# Reading a nanobody interface, substitution by substitution

Our target is Modifier of suppressor tRNAs, a Tegunavirus protein, possibly shown here as a single domain. Its site combines an acidic helical patch, a proline-containing loop and neighbouring strands.

Target sequence: MFNREDIVSVVLTQDEFEDILYNPSLTIVQKENTLPGFHLTSLYVYDSPESKKVSYSVYREITVDGAHYYKVR

Starting nanobody: EVQLVESGGGLVQPGGSLRLSCTASGMLSNIQVIGWYRQAPGNQRELAATIRIGGRLKYADSVKGRFTISRDKNTVYLQMNSLKPEDTAVYYCHLGRKDYEGEIIHYWGQGTQVTVSS

Backbone model:
Amino acid sequence: MFNREDIVSVVLTQDEFEDILYNPSLTIVQKENTLPGFHLTSLYVYDSPESKKVSYSVYREITVDGAHYYKVR
Amino acid sequence: EVQLVESGGGLVQPGGSLRLSCTASGMLSNIQVIGWYRQAPGNQRELAATIRIGGRLKYADSVKGRFTISRDKNTVYLQMNSLKPEDTAVYYCHLGRKDYEGEIIHYWGQGTQVTVSS
Repeated sequence: MFNREDIVSVVLTQDEFEDILYNPSLTIVQKENTLPGFHLTSLYVYDSPESKKVSYSVYREITVDGAHYYKVR
Repeated sequence: EVQLVESGGGLVQPGGSLRLSCTASGMLSNIQVIGWYRQAPGNQRELAATIRIGGRLKYADSVKGRFTISRDKNTVYLQMNSLKPEDTAVYYCHLGRKDYEGEIIHYWGQGTQVTVSS
């Protein structure tokens, strides 16, 4: 059984999201999803360049109401 | 395809000041972040100061209030005041740009040595 803390999303600040996005030492796969009034940036962070397992993911969700940042393990 | 050339490093006494410069050339479209990392012997390279897209600044806690990053076109500067021996490191210019697929590509300069010693 997974720890519930490992499943729950955590709210991030813009700075915390950008600390990950711009970190040159992380192995990241970035994906964009754009629809009218909606833009989602997904960062899948891996344990190492050789790993096939995502360590965690972080998101930037932009809507008409503003930007929302969060992390999911 | 991007070249970064640093200058301004040197030897200075504690409490002194230095100003680093880094000029970027080549394919400079879609710059997301430009700034400075540093690496002391035996340590990992760490962020010192960067300018993020939108002009937002990020400083390491250890240099906040003493270092000031600024940019004029394709040249980025790091004004380092009240220097301490623990600021001794090789300082690297860093540039992150977004490619046509949306990935961040990271570029590094050759590094410039800053030594703070009595």

Every structure and binding outcome here is computed, not measured. Numbering runs sequentially along each chain, without an antibody scheme.

Initially, the binder's CDR2 faces target Asp15, Glu18 and Asp19, CDR1 rests on target Tyr22, and CDR3 reaches target Gln30 and joins the framework around target Pro24. Each variant is compared with the parent, the best design so far.

## Ile53Leu and Glu103Ile

Binder Ile53, in CDR2, grazes target Tyr22; Glu103, in CDR3, grazes target Ile28 and Gln30. If only improvements earn a place, does this variant qualify?

Prediction: It qualifies; binding goes up. Leu53 still grazes target Tyr22, and Ile103 brushes target Ile28 and Val29. Binder Arg52 loses its salt bridge to target Asp15, but CDR3 gains backbone hydrogen bonds with target Gln30 and Lys31, plausibly seating the loop better. Both substitutions carry forward.

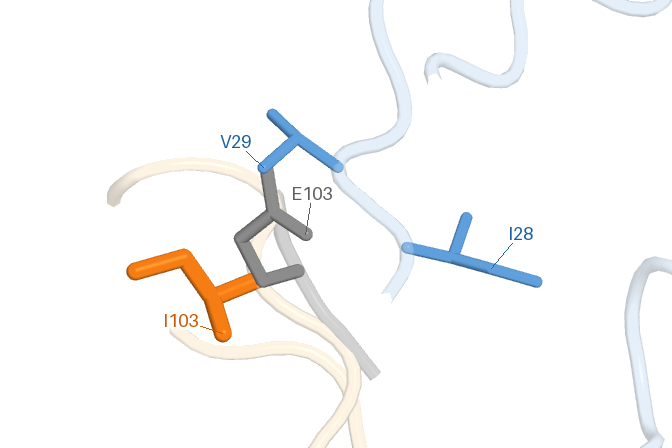
Glu103Ile near target Ile28 and Val29, with the old side chain gray, the new one orange and target residues blue. Dashes in these pictures mark polar contacts in a single prediction; the description keeps to bonds found in a majority of the models.

## Ser29Asp and Arg52Tyr

Binder Ser29, in CDR1, has no steady partner. Arg52, in CDR2, packs against target Glu18 and Tyr22 and forms salt bridges with Glu18 and Asp19. What happens to affinity?

Prediction: It falls. Asp29 finds no partner, while Tyr52 packs against and hydrogen-bonds to target Asp19. Lost charge pairing and loosened CDR3 contacts may outweigh that bond here.

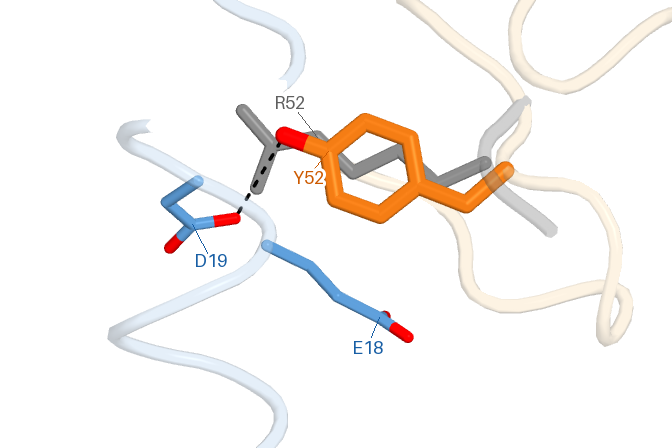
Arg52Tyr beside target Glu18 and Asp19.

## Arg56Asp and Ile104Leu

Binder Arg56, in CDR2, forms a salt bridge with target Glu18. Ile104, in CDR3, packs on target Ile28 and pairs with its backbone. Does this variant attach better?

Prediction: No, far less well. Asp56 sits near target Glu18, probably turning attraction into repulsion. Leu104 moves to target Leu21 and Tyr22, and several CDR3 backbone bonds disappear.

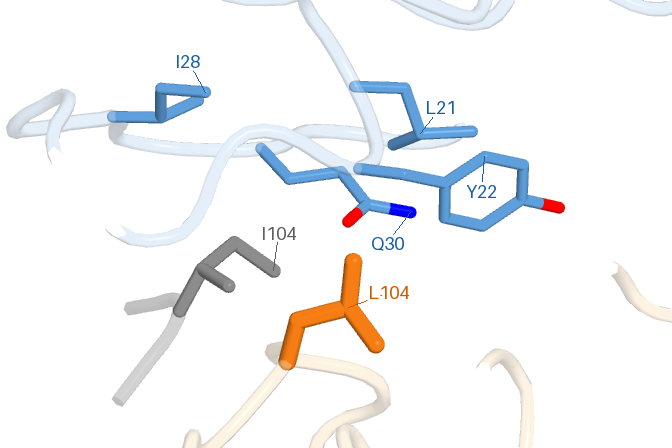
Ile104Leu with target Leu21, Tyr22, Ile28 and Gln30.

## Arg52Gln and Arg56Met

Both binder arginines pair with the target's acidic helix. Gain, loss or wash?

Prediction: Loss. Gln52 keeps only the packing on target Tyr22, Met56 has no steady partner, and binder Gln32 leaves target Tyr22. Removing two positive charges opposite an acidic surface is the likely cost.

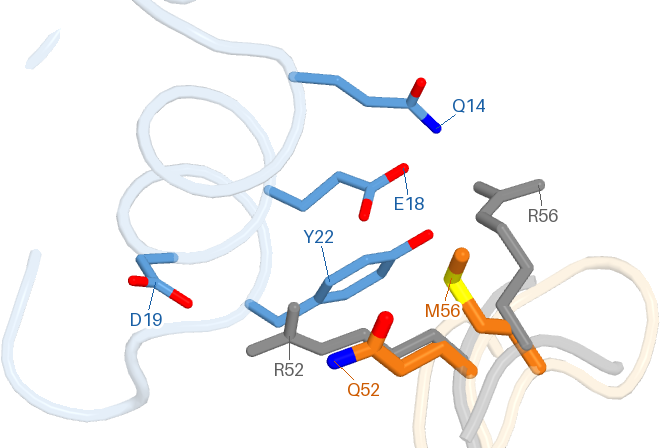
Arg52Gln and Arg56Met near target Gln14, Glu18, Asp19 and Tyr22.

## Lys58Ser, Lys98Met, Gly102Lys and Ile103Arg

Binder Lys58, in CDR2, forms a salt bridge with target Asp19. In CDR3, Lys98 packs on target Gln30, Gly102 pairs with that residue's backbone, and Ile103 brushes the target strand. Does this set earn a place?

Prediction: It doesn't; binding drops sharply. Ser58, Met98 and Lys102 only graze their partners, and Arg103 has none. Losing the salt bridge and the backbone pairing together probably explains the drop.

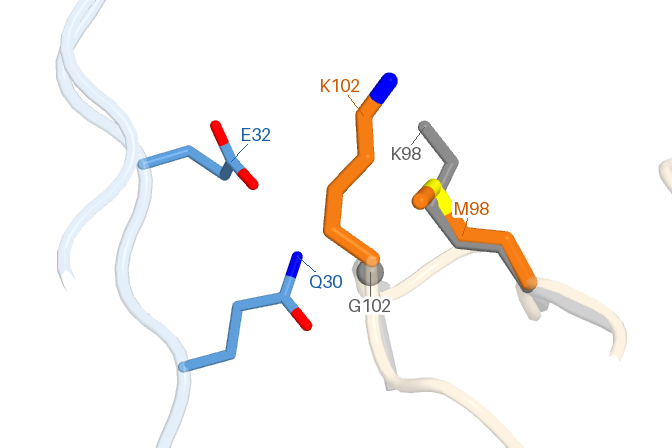
Gly102Lys and Lys98Met near target Gln30 and Glu32.

## Arg52His and Gly102Asp

Binder Arg52 pairs with target Glu18 and Asp19, and Gly102 with the backbone of target Gln30. Which way does affinity move?

Prediction: Down. His52 hydrogen-bonds to target Glu18 and keeps the packing. Asp102 retains the backbone bond and adds a salt bridge to target Lys31, although binder Glu101 loses its bond there. The new contacts apparently fail to repay those lost.

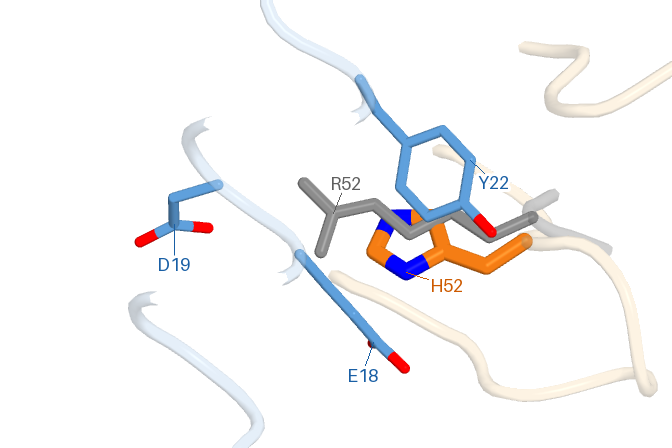
Arg52His beside target Glu18, Asp19 and Tyr22.

## Arg52Asp and His94Tyr

Binder Arg52 faces the acidic helix, while His94, at the base of CDR3, packs on target Pro24. Is attachment any better?

Prediction: No, it is far worse. The variant has no reliable modelled position on the target. Aspartate could repel the acidic patch and tyrosine could crowd the proline, but both ideas are conjecture.

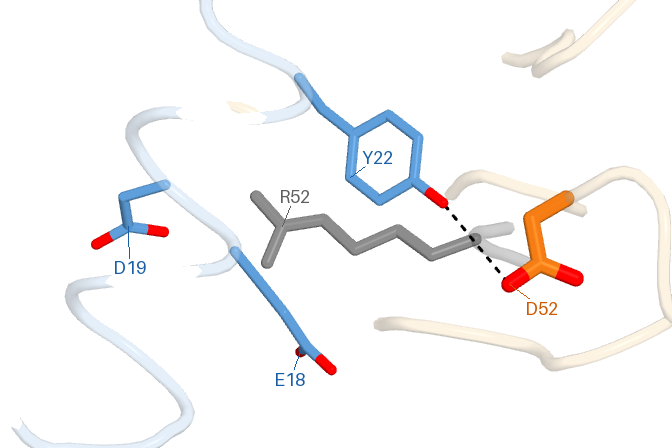
Arg52Asp with target Glu18, Asp19 and Tyr22.

## Arg52Asn, Lys98Ser, Ile103Phe and His106Gln

Binder Arg52 engages the helix. In CDR3, Lys98 meets target Gln30, Ile103 brushes target Ile28 and Val29, and His106 packs on target Pro24. Is this a gain, a loss or a wash?

Prediction: Wash, so the parent stays. Asn52 hydrogen-bonds to target Glu18 and packs on Tyr22. Ser98 loses contact, Phe103 packs on target Val29, and Gln106 stays on target Pro24. Added packing may offset lost salt bridges, so Arg52 looks replaceable in some settings.

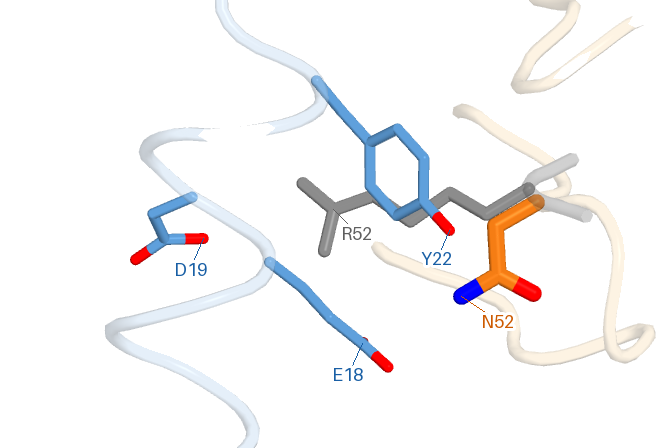
Arg52Asn beside target Glu18, Asp19 and Tyr22.

## Lys58Gly and Ile103Val

Binder Lys58 pairs with target Asp19, and Ile103 lightly touches target Ile28 and Val29. Does this pair make the cut?

Prediction: It doesn't; binding falls steeply. Val103 keeps the same light contacts, whereas Gly58 has none. The missing salt bridge is the likelier cause, though glycine may also loosen the binder's backbone.

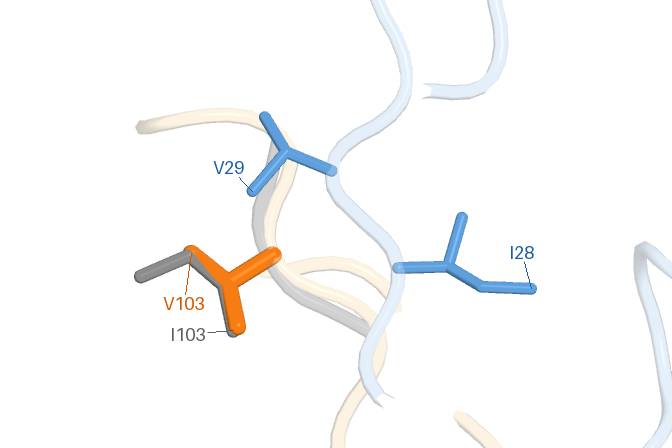
Ile103Val near target Ile28 and Val29.

## Arg52Asn and Ile104Tyr

Binder Arg52 holds the helix, and Ile104 lies against target Ile28. What does this pair do to affinity?

Prediction: It lowers it greatly, leaving no trustworthy pose. Asn52 appears earlier without a net loss, so suspicion falls on the bulky Tyr104, although the accompanying substitutions differ.

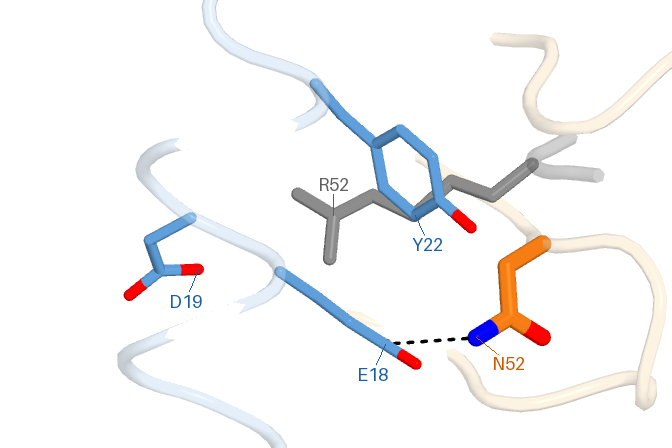
Arg52Asn with target Glu18, Asp19 and Tyr22.

## Arg52Gly and Gly102Ile

Binder Arg52 contacts target Glu18, Asp19 and Tyr22, while Gly102 pairs with target Gln30. Does the binder hold on better?

Prediction: No, much less well, and its placement is uncertain. Glycine removes the side chain facing the helix, and branched isoleucine may strain CDR3, possibly weakening both ends of the interface.

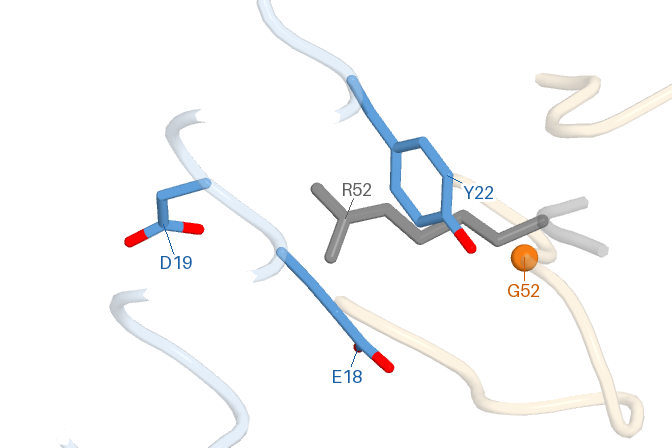
Arg52Gly with target Glu18, Asp19 and Tyr22.

## Leu28Thr, Ser29Asp, Ile34Met and Arg52Tyr

Binder Leu28, Ser29 and Ile34, all in CDR1, make no steady target contact; Arg52 pairs with the acidic helix. Gain, loss or wash?

Prediction: Gain, and all four carry forward. The pose shifts. Tyr52 hydrogen-bonds to target Asp19 and packs on Tyr22, binder Gln32 adds a hydrogen bond to that tyrosine, and binder Arg56 adds a salt bridge to target Asp19. CDR3 gives up some strand contacts, and its Ile104 now rests on target Leu21 and Tyr22.

Ser29Asp and Arg52Tyr alone lower predicted binding, so the difference lies with Leu28Thr, Ile34Met or both. The new CDR1 residues have no steady target contact and may act by reshaping the loop.

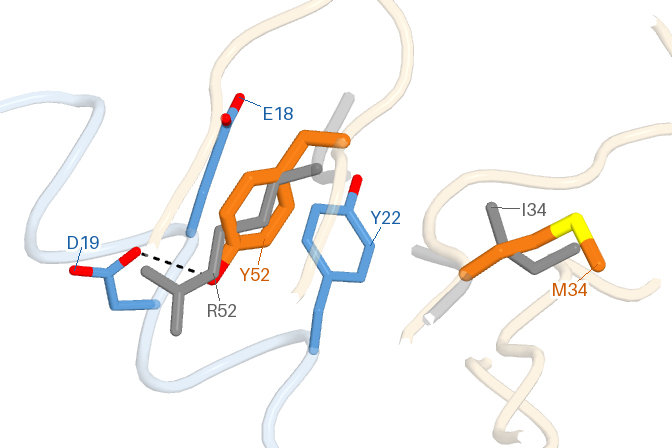
Arg52Tyr and Ile34Met with target Glu18, Asp19 and Tyr22.

## Tyr52Leu, Arg56Tyr, Ile103Leu and Ile104Thr

In the new parent, Tyr52 meets target Asp19 and Tyr22, and Arg56 pairs with target Asp15, Glu18 and Asp19. Ile103 packs on target Gln30, to which Ile104 makes a backbone hydrogen bond. Is this variant worth keeping?

Prediction: No; binding drops sharply. Leu52 packs only on target Glu18, and Tyr56 only on target Asp15. Leu103 keeps its contact, but Thr104 retains just target Tyr22. Lost charge pairing and thinner hydrophobic packing probably both contribute.

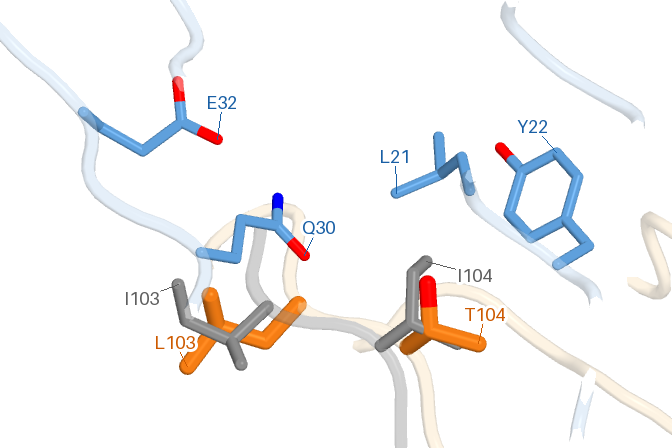
Ile104Thr and Ile103Leu near target Leu21, Tyr22, Gln30 and Glu32.

## Arg56Trp and Lys58Tyr

Binder Arg56 and Lys58 supply the salt bridges to the acidic helix. How does affinity respond?

Prediction: It falls a long way, and no dependable pose emerges. Neutral aromatic rings presumably cannot replace positive charges against these clustered carboxylates.

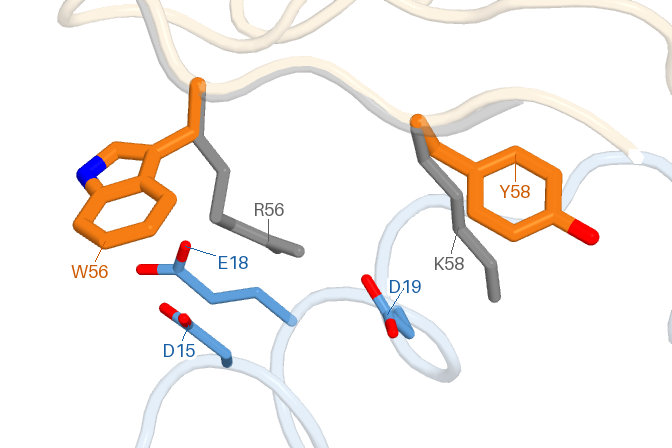
Arg56Trp and Lys58Tyr, laid onto the parent's pose beside target Asp15, Glu18 and Asp19.

## Gln32Glu, Lys58Phe, Gly102Ala and Ile103Val

Binder Gln32 hydrogen-bonds to target Tyr22, Lys58 pairs with target Asp19, and Gly102 and Ile103 contact target Gln30. Does this variant attach more firmly?

Prediction: No, less firmly. Glu32, Ala102 and Val103 preserve their contacts, and Ala102 adds packing on target Glu32. Phe58 has no steady partner, making the lost salt bridge the leading suspect.

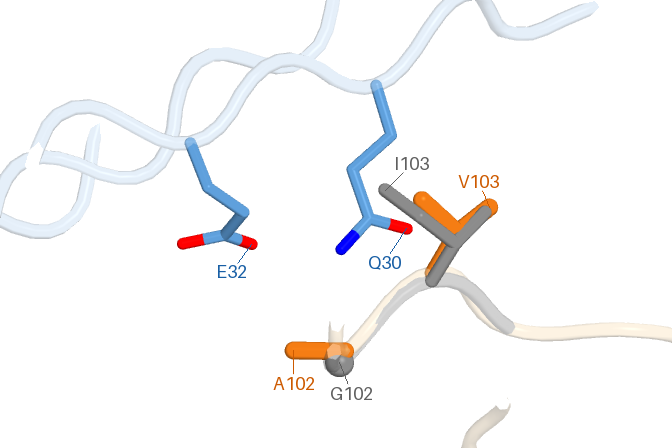
Gly102Ala and Ile103Val near target Gln30 and Glu32.

## Val33Ile and Ile104Phe

Binder Val33, in CDR1, packs on target Tyr22, and Ile104 on target Leu21 and Tyr22. Do we gain, lose or break even?

Prediction: We lose heavily. Both replacements keep their contacts, and binder Tyr52 even adds packing on target Glu18. The contacts don't explain this result; crowding around target Tyr22 is one possibility.

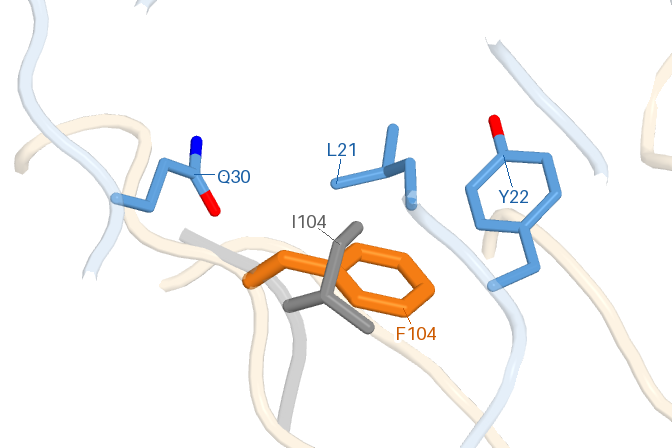
Ile104Phe with target Leu21, Tyr22 and Gln30.

## Val33Ala and Ile103Glu

Binder Val33 rests on target Tyr22, and Ile103 on target Gln30. Does this pair count as an improvement?

Prediction: It doesn't; binding is far weaker. Ala33 and Glu103 only skim their partners, and binder Ile104 loses its backbone bond to target Gln30. A smaller side chain at one position and a charged one at the other probably loosen the packing.

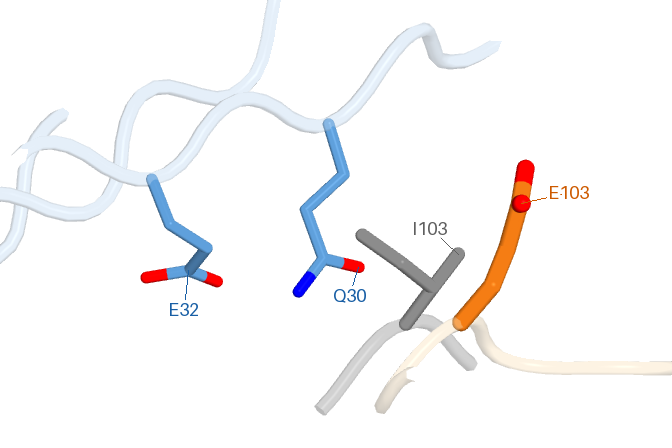
Ile103Glu near target Gln30 and Glu32.

## His94Ala and Gly102Arg

Binder His94 packs on target Pro24, and Gly102 makes a backbone hydrogen bond to target Gln30. What becomes of affinity?

Prediction: It declines steeply. Ala94 and Arg102 keep those same contacts, which leaves the loss unexplained. Altered CDR3 shape or poorer coverage of the proline could contribute.

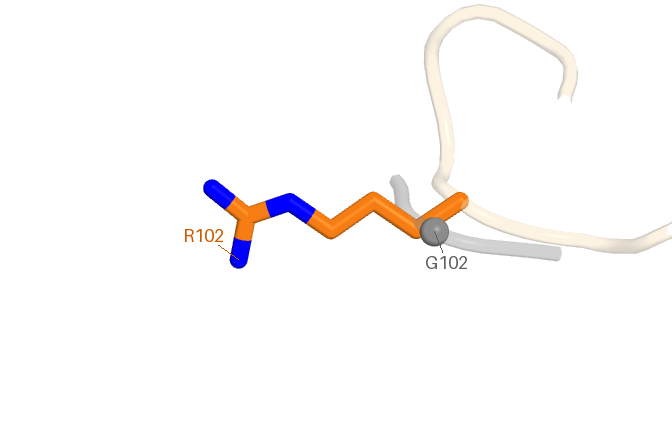
Gly102Arg, with no target residue close enough to be drawn.

## Tyr52Phe and Gly96Ala

Binder Tyr52 hydrogen-bonds to target Asp19 and packs on target Tyr22. Gly96, in CDR3, has no steady partner. Does the binder attach better than before?

Prediction: Yes, it attaches better. Phe52 gives up the hydrogen bond but packs on target Glu18 and Tyr22, while Ala96 grazes that tyrosine. Binder Arg56 loses its salt bridge to target Glu18. Closer packing or a stiffer CDR3 may compensate, though neither substitution can claim the credit alone. Both carry forward.

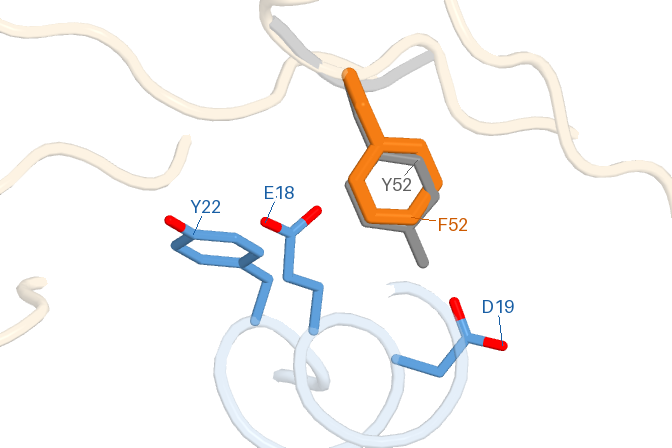
Tyr52Phe beside target Glu18, Asp19 and Tyr22.

## The resulting design

That last variant is the best overall, with a confidently modelled interface and far better predicted binding than the start. It carries Leu28Thr, Ser29Asp, Ile34Met, Arg52Phe, Ile53Leu, Gly96Ala and Glu103Ile.

Final nanobody: EVQLVESGGGLVQPGGSLRLSCTASGMTDNIQVMGWYRQAPGNQRELAATIFLGGRLKYADSVKGRFTISRDKNTVYLQMNSLKPEDTAVYYCHLARKDYEGIIIHYWGQGTQVTVSS

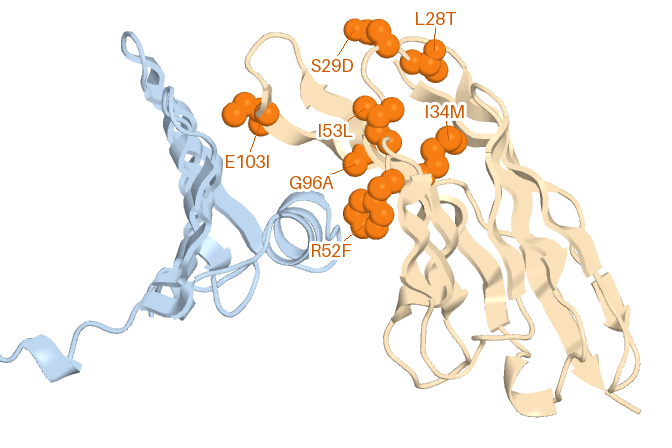
The whole final complex, with the target pale blue, the binder pale orange and side chains that differ from the start as orange spheres.

## What this target wants

The predictions favor positive charge opposite the acidic helix: binder Arg56 pairs with target Asp15 and Asp19, and Lys58 with target Asp19. Every variant replacing either fares worse, though always alongside other substitutions.

They also favor a snug fit around target Tyr22, supplied by the binder's hydrogen-bonding Gln32, compact Val33, aromatic Phe52 and aliphatic Ile104. The ring at position 52 seems to depend on the accompanying CDR1 substitutions. Binder Tyr37, His94, His106 and Trp108 cover target Pro24, while Gly102 and Ile104 offer backbone hydrogen bonds to target Gln30, with hydrophobic Ile103 packed alongside.

On this computed evidence, avoid acidic side chains facing the helix, neutral replacements at binder positions 56 and 58, and changes to binder Val33, His94, Gly102 or Ile104, all of which appear only in variants predicted to bind less well.